# Reading an Acidic Helix: A Nanobody Against a Bacterial NUDIX Hydrolase

The residue that gives this site its character is a glutamate. It sits on a helix among other acidic side chains, with an arginine close by, and a binder must cope with both charges. The target is a bacterial NUDIX hydrolase, a member of a family that cleaves nucleoside diphosphates linked to other groups. The binder is a nanobody, a single antibody domain that reaches its target mainly through three loops, CDR1 to CDR3. All structures and binding outcomes here are computed, not measured.

Target sequence: MEAGQPRTLAQVAVSRSKSKSESRHGDADVRAAGGVVRRYRGVTHRLEVALVHRPRYDDWSFPKGKRDGKETDQETAIREVAEETGFRCTLGADLGAVSYSDAYGRSKVVRYWVMDLAADEDGETFEPNREVDELRWCRPRQADRLLSYDHDRVLLDRLKQVRA

Starting nanobody: QVQLQESGGGLVQPGGSLRLSCAASGRGFSVYTMGWFRQAPGKGREFVASIRRNGDTTDYTDSVKGRFTISRDNAKNTMYLQMNNLKPEDTATYYCARERLFLYSNGEGAYYHWGQGTQVTVSS

Backbone model:
């Protein structure tokens, strides 16, 4: 799957309730959902986020996947994160959607949430699988360097904004 | 989409044994709590047993404790129910279920993905 160019969704964060923006997201050819899984590490409580590596594409991204059946986007996000990372998570702040077109002209919309590890989850249960062969906990600056796509880097900026 | 396929049902005499299997398709079997439910004709679906992701916590309805053992093999994406000392009251269609991963529990009961069921008949 080829990653498309992100649309300038930064400008739509304000006007999403206006007809056309919401209609574009609702009319996407591919709908998916995912999560920015975070934890706070060490005595200084440094923020880390979980990135996953897909060997098929040799890329680094946040965990995400397509809807299954009649799931909501929130349910999809939790399920896909759990299946790709092995982490059960709770849903936090809404990070909005990222949309882009692939080389074949299909529009894609991926909705993201902040996620925290569930109380009984230690963040060490990842095991490689066919889709994801590595998981890395990264500080935001490290994540910015490691992520393969600009549309994913936008989520790091949004993470800062919802915490402010 | 996940699919769950039960097998191992059949006709058995009282006191006999059966082992049910549930094969799960898809990714992430090891993150899910899995369960067995059963439904006798004319009755609602009832909980039988459940097993948490690592097999470390199991739960059983009272009428099967000591007779049924739930287990799982995460490497094979498979869950099992060993049923011993079967009684006519155990006659039912048995369903494999995968518990939904919930973010919020605002009064909602657990939502399960279900298999098609396998018939267990205990009759002399």
């Amino acid at each position: 799957m080829e990653a498309g160019q992100p649309r300038t969704l930064a400008q739509v964060a304000v006007s999403r309730s206006k007809s056309k923006s919401e209609s574009r997201h609702g009319d996407a050819d591919v709908r998916a959902a995912g999560g920015v899984v975070r934890r706070y590490r060490g005595v200084t409580h440094r923020l880390e986020v979980a990135l996953v590596h897909r060997p098929r594409y040799d890329d680094w991204s946040f965990p995400k996947g397509k809807r299954d059946g009649k799931e909501t986007d929130q349910e999809t996000a939790i399920r896909e994160v759990a299946e790709e990372t092995g982490f059960r998570c709770t849903l936090g702040a809404d990070l909005g959607a990222v949309s882009y077109s692939d080389a074949y002209g299909r529009s894609k919309v991926v909705r993201y949430w902040v996620m925290d590890l569930a109380a009984d989850e230690d963040g060490e249960t990842f095991e490689p699988n066919r889709e994801v062969d590595e998981l890395r906990w990264c500080r935001p600056r490290q994540a910015d360097r490691l992520l393969s796509y600009d549309h994913d880097r936008v989520l790091l900026d949004r993470l800062k904004q919802v915490r402010a | 989409q996940v699919q769950l396929q039960e097998s191992g049902g059949g006709l058995v005499q009282p006191g006999g044994s059966l082992r049910l299997s549930c094969a799960a398709s898809g990714r992430g079997f090891s993150v899910y709590t899995m369960g067995w439910f059963r439904q006798a004709p004319g009755k609602g679906r009832e909980f039988v047993a459940s097993i948490r992701r690592n097999g470390d916590t199991t739960d059983y309805t009272d009428s099967v404790k000591g007779r049924f053992t739930i287990s799982r093999d995460n490497a094979k994406n498979t869950m099992y129910l060993q049923m011993n000392n079967l009684k006519p009251e155990d006659t039912a269609t048995y369903y494999c279920a995968r518990e939904r991963l919930f973010l919020y529990s605002n009064g909602e009961g657990a939502y399960y993905h279900w298999g098609q069921g396998t018939q267990v008949t205990v009759s002399s």

Residues are counted sequentially along each chain. The central glutamate is the target's Glu83, and the nearby arginine is Arg79. Loops beside the helix add Arg88 and Glu121, among others.

In the starting model, three binder residues reach Glu83: Arg27 and Tyr32 from CDR1, and Arg98 from CDR3. The binder's Val31 packs against Ala82 and Gly86, while its Arg53, in CDR2, pairs with Glu121. Each round below makes one edit to the running best, which at first is this starting design.

## Round 1: Arg27Ile

Position 27 lies in CDR1. Its arginine forms salt bridges with the target's Glu80, Glu83, Glu84 and Glu131, but also sits near the like-charged Arg79. The edit replaces this long, charged side chain with a compact, greasy one.

The edit is predicted to improve binding, and Ile27 enters the running best. The isoleucine packs against Glu83, Glu84, Arg130 and Glu131 as the whole pose shifts. Relief from the repulsion near Arg79 may contribute, though the contacts alone do not show why losing four salt bridges should pay.

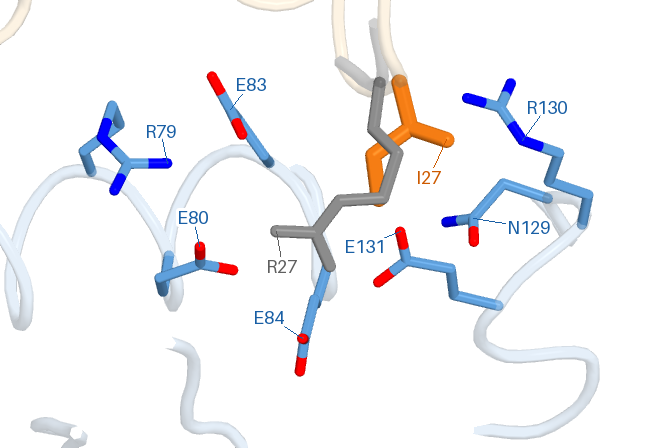
Arg27Ile, with the old side chain in gray, the new one in orange and target residues, including Glu83, Glu84 and Glu131, in blue. Throughout, dashed lines are the polar contacts of just the one model drawn; only those that persist from model to model count as bonds in the text.

## Round 2: Glu99Asp

Glu99, in CDR3, has no lasting contact with the target. The edit keeps its negative charge but shortens the side chain.

The aspartate version ranks higher and becomes the running best. Asp99 now forms a salt bridge with the target's Arg88. The pose moves again: the binder's Leu101 gains packing on Arg79 and Ala82 and a hydrogen bond from its backbone to Arg88, while Gln1 loses its backbone hydrogen bond to Asp68. The new charge pairing probably helps, but the shift makes its share hard to separate.

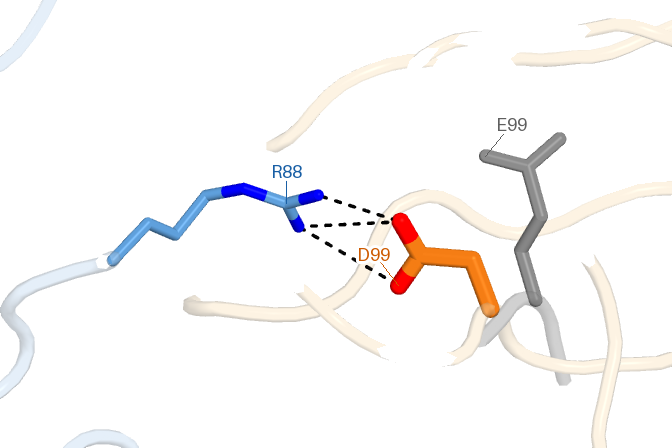
Glu99Asp, shown with the target's Arg88.

## Round 3: Asp99Gln

The same position is edited again. Asp99 holds its salt bridge with the target's Arg88, and glutamine would offer a polar side chain without a charge.

This edit is expected to hurt badly, so Asp99 stays. The model no longer settles on a trustworthy binding arrangement, leaving no new contacts to interpret. A likely reason is that neutral glutamine cannot form a salt bridge with Arg88.

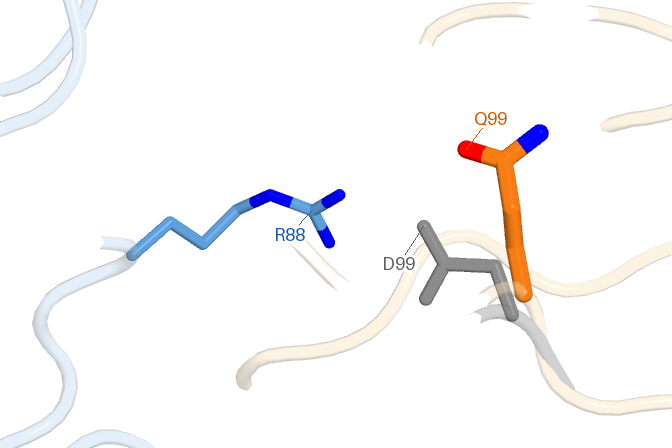
Asp99Gln, laid onto the earlier design's pose beside the target's Arg88.

## Round 4: Tyr32Phe

Tyr32, in CDR1, both packs against the target's Glu83 and hydrogen-bonds to it. Phenylalanine keeps the aromatic ring but lacks the hydroxyl group.

The edit is expected to enhance affinity, and Phe32 joins the running best. The ring still packs on Glu83 without the hydrogen bond. Elsewhere, the side chain of the binder's Tyr112 gains hydrogen bonds to the backbone of Asp68 and Lys70. Against that, Leu101 loses its packing on Arg79, Tyr104 loses a hydrogen bond to Asp120, and Arg98 comes near Arg79. The ring seems to matter more here than the hydroxyl.

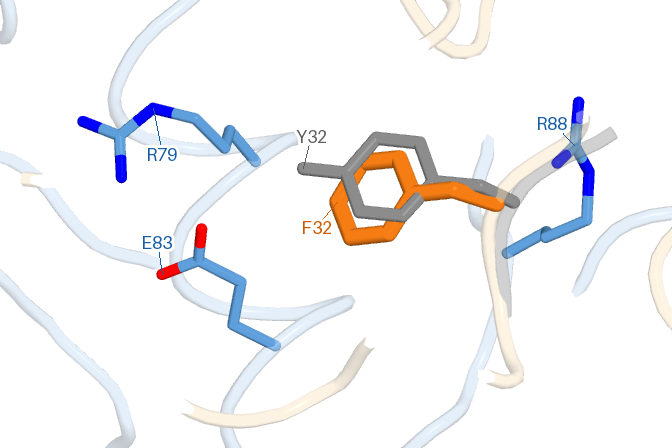
Tyr32Phe, with the target's Arg79, Glu83 and Arg88.

## Round 5: Phe102Leu

Phe102, in CDR3, packs against the target's Ile78. Leucine is also greasy, but smaller and not aromatic.

A predicted gain follows, and Leu102 is carried forward. Yet the new side chain makes only slight contact with Arg88, and the packing on Ile78 is gone. The listed contacts do not explain the improvement.

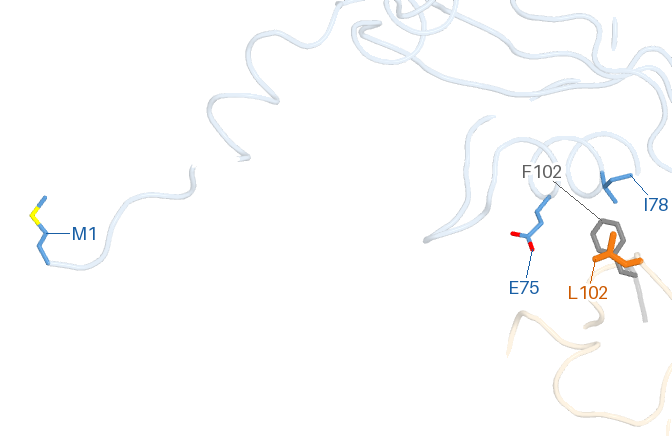
Phe102Leu, with the target's Met1, Glu75 and Ile78.

## Round 6: Gly28Ala

Gly28 sits in CDR1, grazing the target's Glu83. Alanine adds a single methyl group, the smallest side chain a glycine can gain.

The change is predicted to impair binding severely, and the running best keeps Gly28. No dependable pose emerges. Glycine's lack of a side chain may be what this part of the loop needs, but its faint contact with Glu83 cannot confirm that.

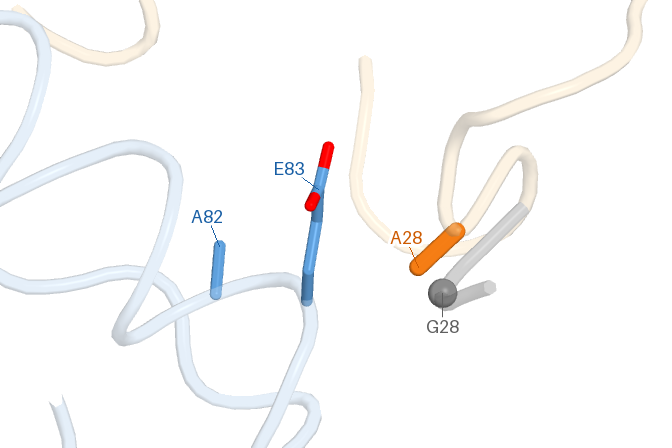
Gly28Ala, with the target's Ala82 and Glu83.

## Round 7: Phe32Ile

Attention returns to position 32, where the phenylalanine packs on the target's Glu83. Isoleucine is similarly water-avoiding but branched rather than aromatic.

Isoleucine ranks far lower and is set aside. The predicted complex loses its defined arrangement. Since the replacement is still greasy, the missing aromatic ring is the likeliest culprit.

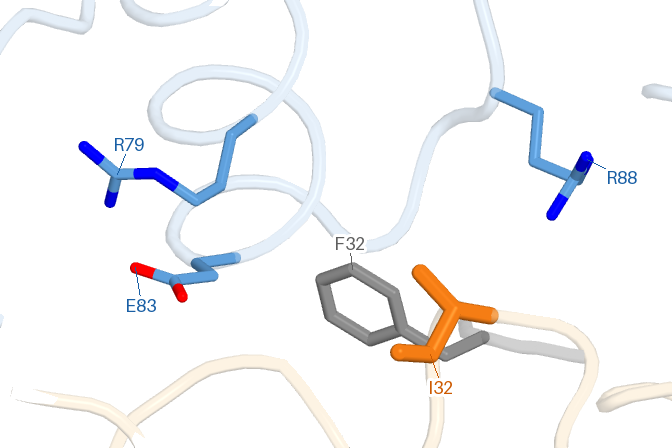
Phe32Ile, laid onto the earlier design's pose near the target's Arg79, Glu83 and Arg88.

## Round 8: Leu101Gln

Leu101, in CDR3, packs against four target residues: Ile78, Arg79, Ala82 and Arg88. The edit trades its greasy side chain for a polar one.

A large predicted loss results, and Leu101 is retained. Gln101 still packs on Ala82 but no longer on the other three, and the binder's Val31 loses the hydrogen bond from its backbone to Arg88. A polar amide is probably a poor match for a spot that includes the greasy Ile78 and Ala82.

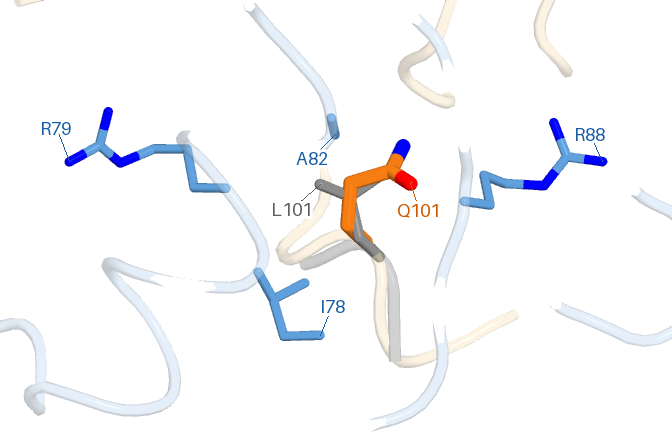
Leu101Gln, with the target's Ile78, Arg79, Ala82 and Arg88.

## Round 9: Tyr104Thr

Tyr104, also in CDR3, hydrogen-bonds to the target's Arg88 and Asp120 and packs on Arg88. Threonine retains a hydroxyl group on a much smaller side chain.

Binding is expected to suffer greatly, so Tyr104 remains. Thr104 makes no lasting contact with the target. The binder's Arg53 also loses packing on Thr125, and Leu101 loses packing on Ala82. Threonine is probably too small to replace what the tyrosine did.

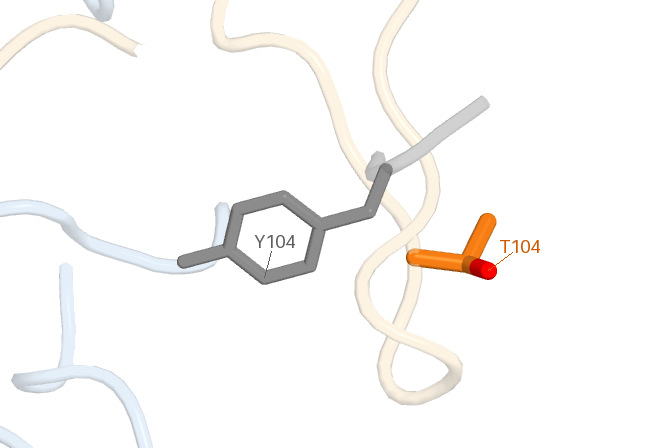
Tyr104Thr, with the old binder laid onto the new pose and no target residue close enough to be drawn.

## Round 10: Phe32Trp

Here the ring at position 32 grows. Phe32 packs on the target's Glu83, and tryptophan offers a larger aromatic surface.

This edit ranks far lower, leaving Phe32 in place. Trp32 does pack on both Arg79 and Glu83, but contacts change elsewhere. The binder's Tyr112 exchanges its hydrogen bonds to the backbone of Asp68 and Lys70 for one to Glu71, and Gln1 no longer packs on Asp68. The bulkier ring may be too large to fit without disturbing its surroundings.

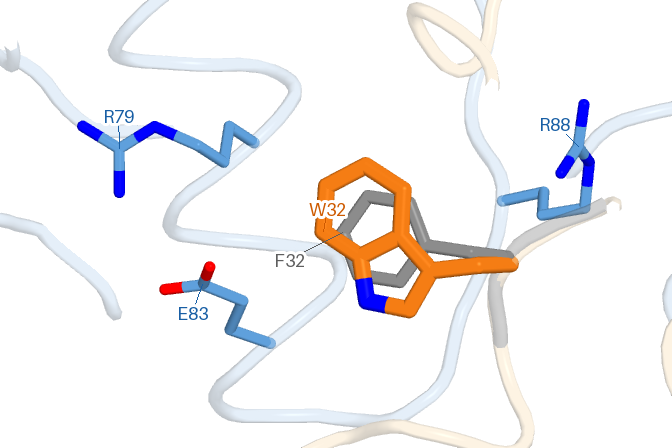
Phe32Trp, with the target's Arg79, Glu83 and Arg88.

## Round 11: Arg53Lys

Arg53, in CDR2, forms a salt bridge with the target's Glu121, hydrogen-bonds through its side chain to the backbone of Gly86, and packs on Thr125. Lysine keeps the positive charge on a different end group.

The two versions are predicted to bind about equally well, and the running best keeps its arginine. Lys53 preserves all three interactions and adds a hydrogen bond to Thr125. A long side chain with a positive charge appears to be enough here.

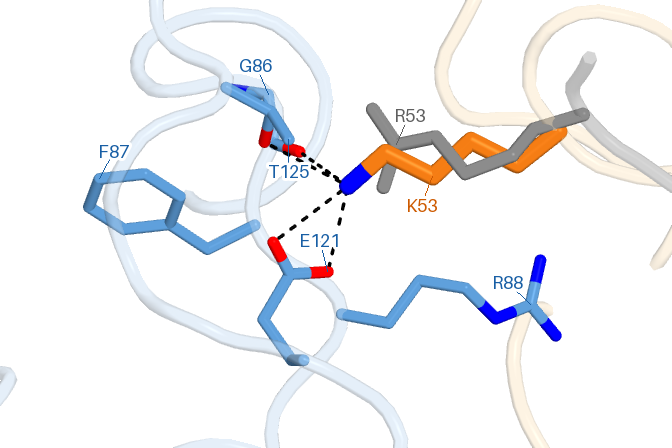
Arg53Lys, with the target's Gly86, Phe87, Arg88, Glu121 and Thr125.

## Round 12: Arg53Asn

At the same position, asparagine is shorter and neutral. It is tested against the same arginine contacts with the target's Gly86, Glu121 and Thr125.

Asparagine is expected to reduce affinity sharply, so the arginine stays. Asn53 only grazes Arg88. Other binder contacts disappear too: Asp99's salt bridge and Val31's backbone hydrogen bond, both with Arg88, and Leu101's packing on Ala82. Losing both length and charge is the likely problem, since lysine retains both.

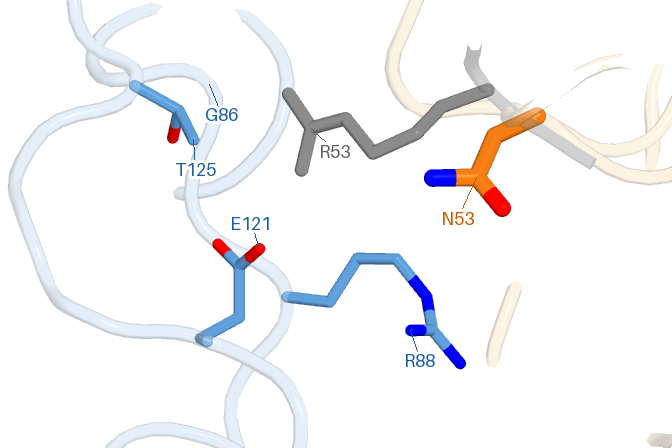
Arg53Asn, with the target's Gly86, Arg88, Glu121 and Thr125.

## Round 13: Val31Asp

Val31, in CDR1, packs on the target's Ala82, Gly86 and Arg88, and its backbone hydrogen-bonds to Arg88. Aspartate would bring a negative charge to this position.

The prediction is a steep loss, and Val31 is kept. No reliable pose remains. Although Arg88 might seem to invite an acid, a charged side chain is probably ill suited to the greasy contact with Ala82.

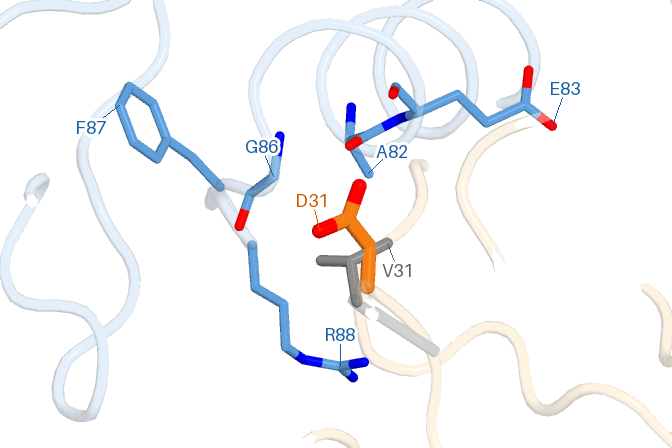
Val31Asp, laid onto the earlier design's pose near the target's Ala82, Glu83, Gly86, Phe87 and Arg88.

## Round 14: Tyr112Lys

Tyr112, late in CDR3, hydrogen-bonds through its side chain to the backbone of the target's Asp68 and Lys70, and packs on Glu71. The edit substitutes a flexible, positively charged side chain.

Lysine is predicted to impair binding strongly and is not adopted. It still packs on Glu71, but both hydrogen bonds vanish. The binder's Phe32 gains packing on Arg79, while Gln1 and Arg53 lose theirs on Asp68 and Thr125. Placing a positive charge near Lys70 may be unfavorable, despite the acids close by.

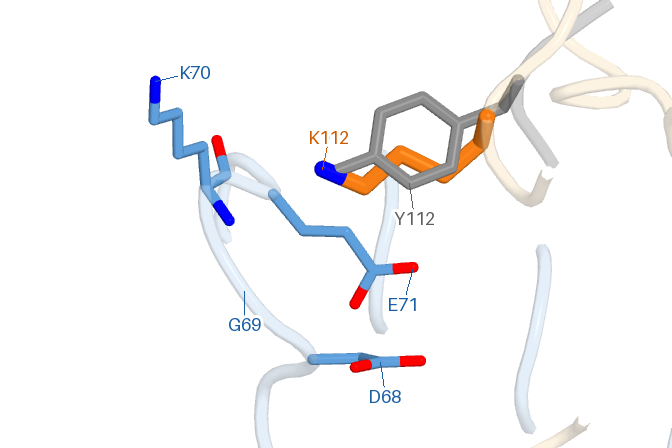
Tyr112Lys, with the target's Asp68, Gly69, Lys70 and Glu71.

## Round 15: Tyr112Val

The tyrosine is tested again, with the same contacts to the target's Asp68, Lys70 and Glu71. Valine is smaller, neutral and unable to form side-chain hydrogen bonds.

Predicted binding is essentially unchanged, and Tyr112 remains in the running best. Val112 makes no lasting contact with the target. The tyrosine's visible interactions therefore seem dispensable, which suggests that lysine's difficulty lies in its charge rather than in the lost hydrogen bonds.

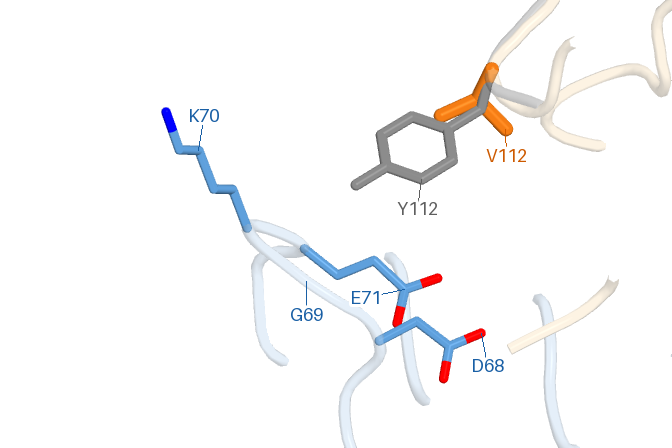
Tyr112Val, with the target's Asp68, Gly69, Lys70 and Glu71.

## Round 16: Val31Asn

Position 31 now receives a polar but uncharged side chain. The valine it replaces packs on the target's Ala82, Gly86 and Arg88 and has a backbone hydrogen bond to Arg88.

The asparagine version ranks far lower, so valine stays. Asn31's side chain hydrogen-bonds to the backbone of Ala82 and packs on Gly86, but both kinds of contact with Arg88 are lost. The binder's Phe32 gains packing on Ala82, while Gln1 and Arg53 lose packing on Asp68 and Thr125. Polarity, even without charge, seems to suit this position poorly.

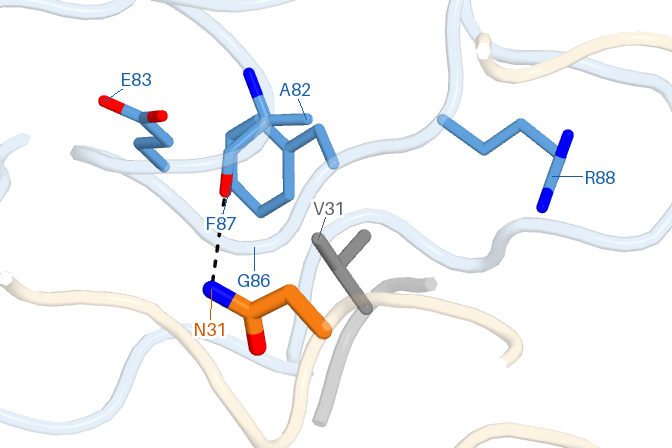
Val31Asn, with the target's Ala82, Glu83, Gly86, Phe87 and Arg88.

## Round 17: Phe32Ser

Phe32's packing on the target's Glu83 is tested with serine, a small, polar side chain that has a hydroxyl but no ring.

The edit is expected to hurt greatly, and phenylalanine is retained. The model finds no convincing arrangement. Serine supplies neither the ring nor the size of phenylalanine, a plausible reason for the loss.

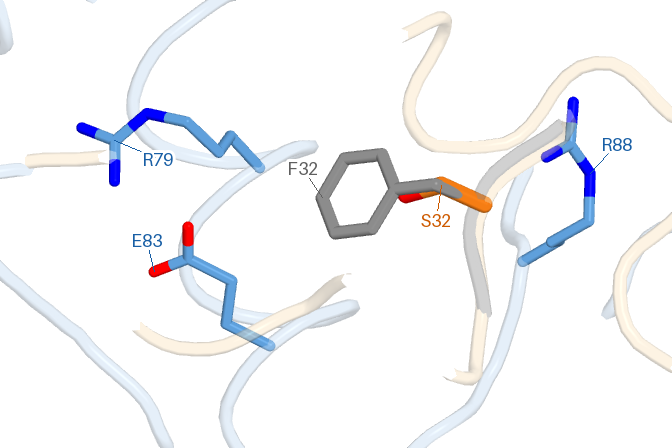
Phe32Ser, laid onto the earlier design's pose near the target's Arg79, Glu83 and Arg88.

## The Final Design

The best design overall carries Arg27Ile, Glu99Asp, Tyr32Phe and Phe102Leu. It is predicted to bind far better than the starting nanobody, and its modelled interface is confident.

Final nanobody: QVQLQESGGGLVQPGGSLRLSCAASGIGFSVFTMGWFRQAPGKGREFVASIRRNGDTTDYTDSVKGRFTISRDNAKNTMYLQMNNLKPEDTATYYCARDRLLLYSNGEGAYYHWGQGTQVTVSS

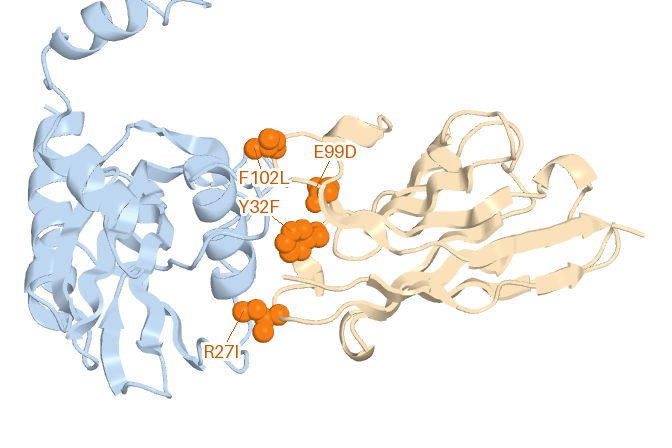
The whole final complex, with the target in pale blue, the binder in pale orange and the side chains that differ from the start as orange spheres.

## What This Target Wants from a Binder

Around the target's Glu83, the predictions favor an aromatic ring of the right size. At binder position 32, phenylalanine ranks above tyrosine, tryptophan, isoleucine and serine. Nearby, isoleucine is favored over arginine at position 27, so more salt bridges to the acidic helix do not guarantee a better design. Glycine is favored over alanine at position 28.

Beside the helix, the predictions favor greasy side chains where the binder meets Ala82: valine at position 31, rather than aspartate or asparagine, and leucine at 101, rather than glutamine. Arg88 appears to reward an acid placed at position 99, where aspartate outranks both glutamate and glutamine, although a shift in pose clouds the comparison with glutamate. Tyrosine at 104, which reaches Arg88 and Asp120, is strongly favored over threonine.

At position 53, facing Glu121 and Gly86, the predictions favor a long, positive side chain. Arginine and lysine serve about equally, while asparagine does not. Position 112 is more tolerant: tyrosine and valine rank alike, but lysine is best avoided. Leucine is preferred over phenylalanine at 102 for reasons the contacts leave open.

The final model also shows the binder's Arg98 paired with Glu83 and its Arg100 with Glu75. Neither was edited, so their importance remains untested. Overall, the predictions favor a few well-placed charges around a greasy and aromatic core, and they count against polar or charged replacements within that core.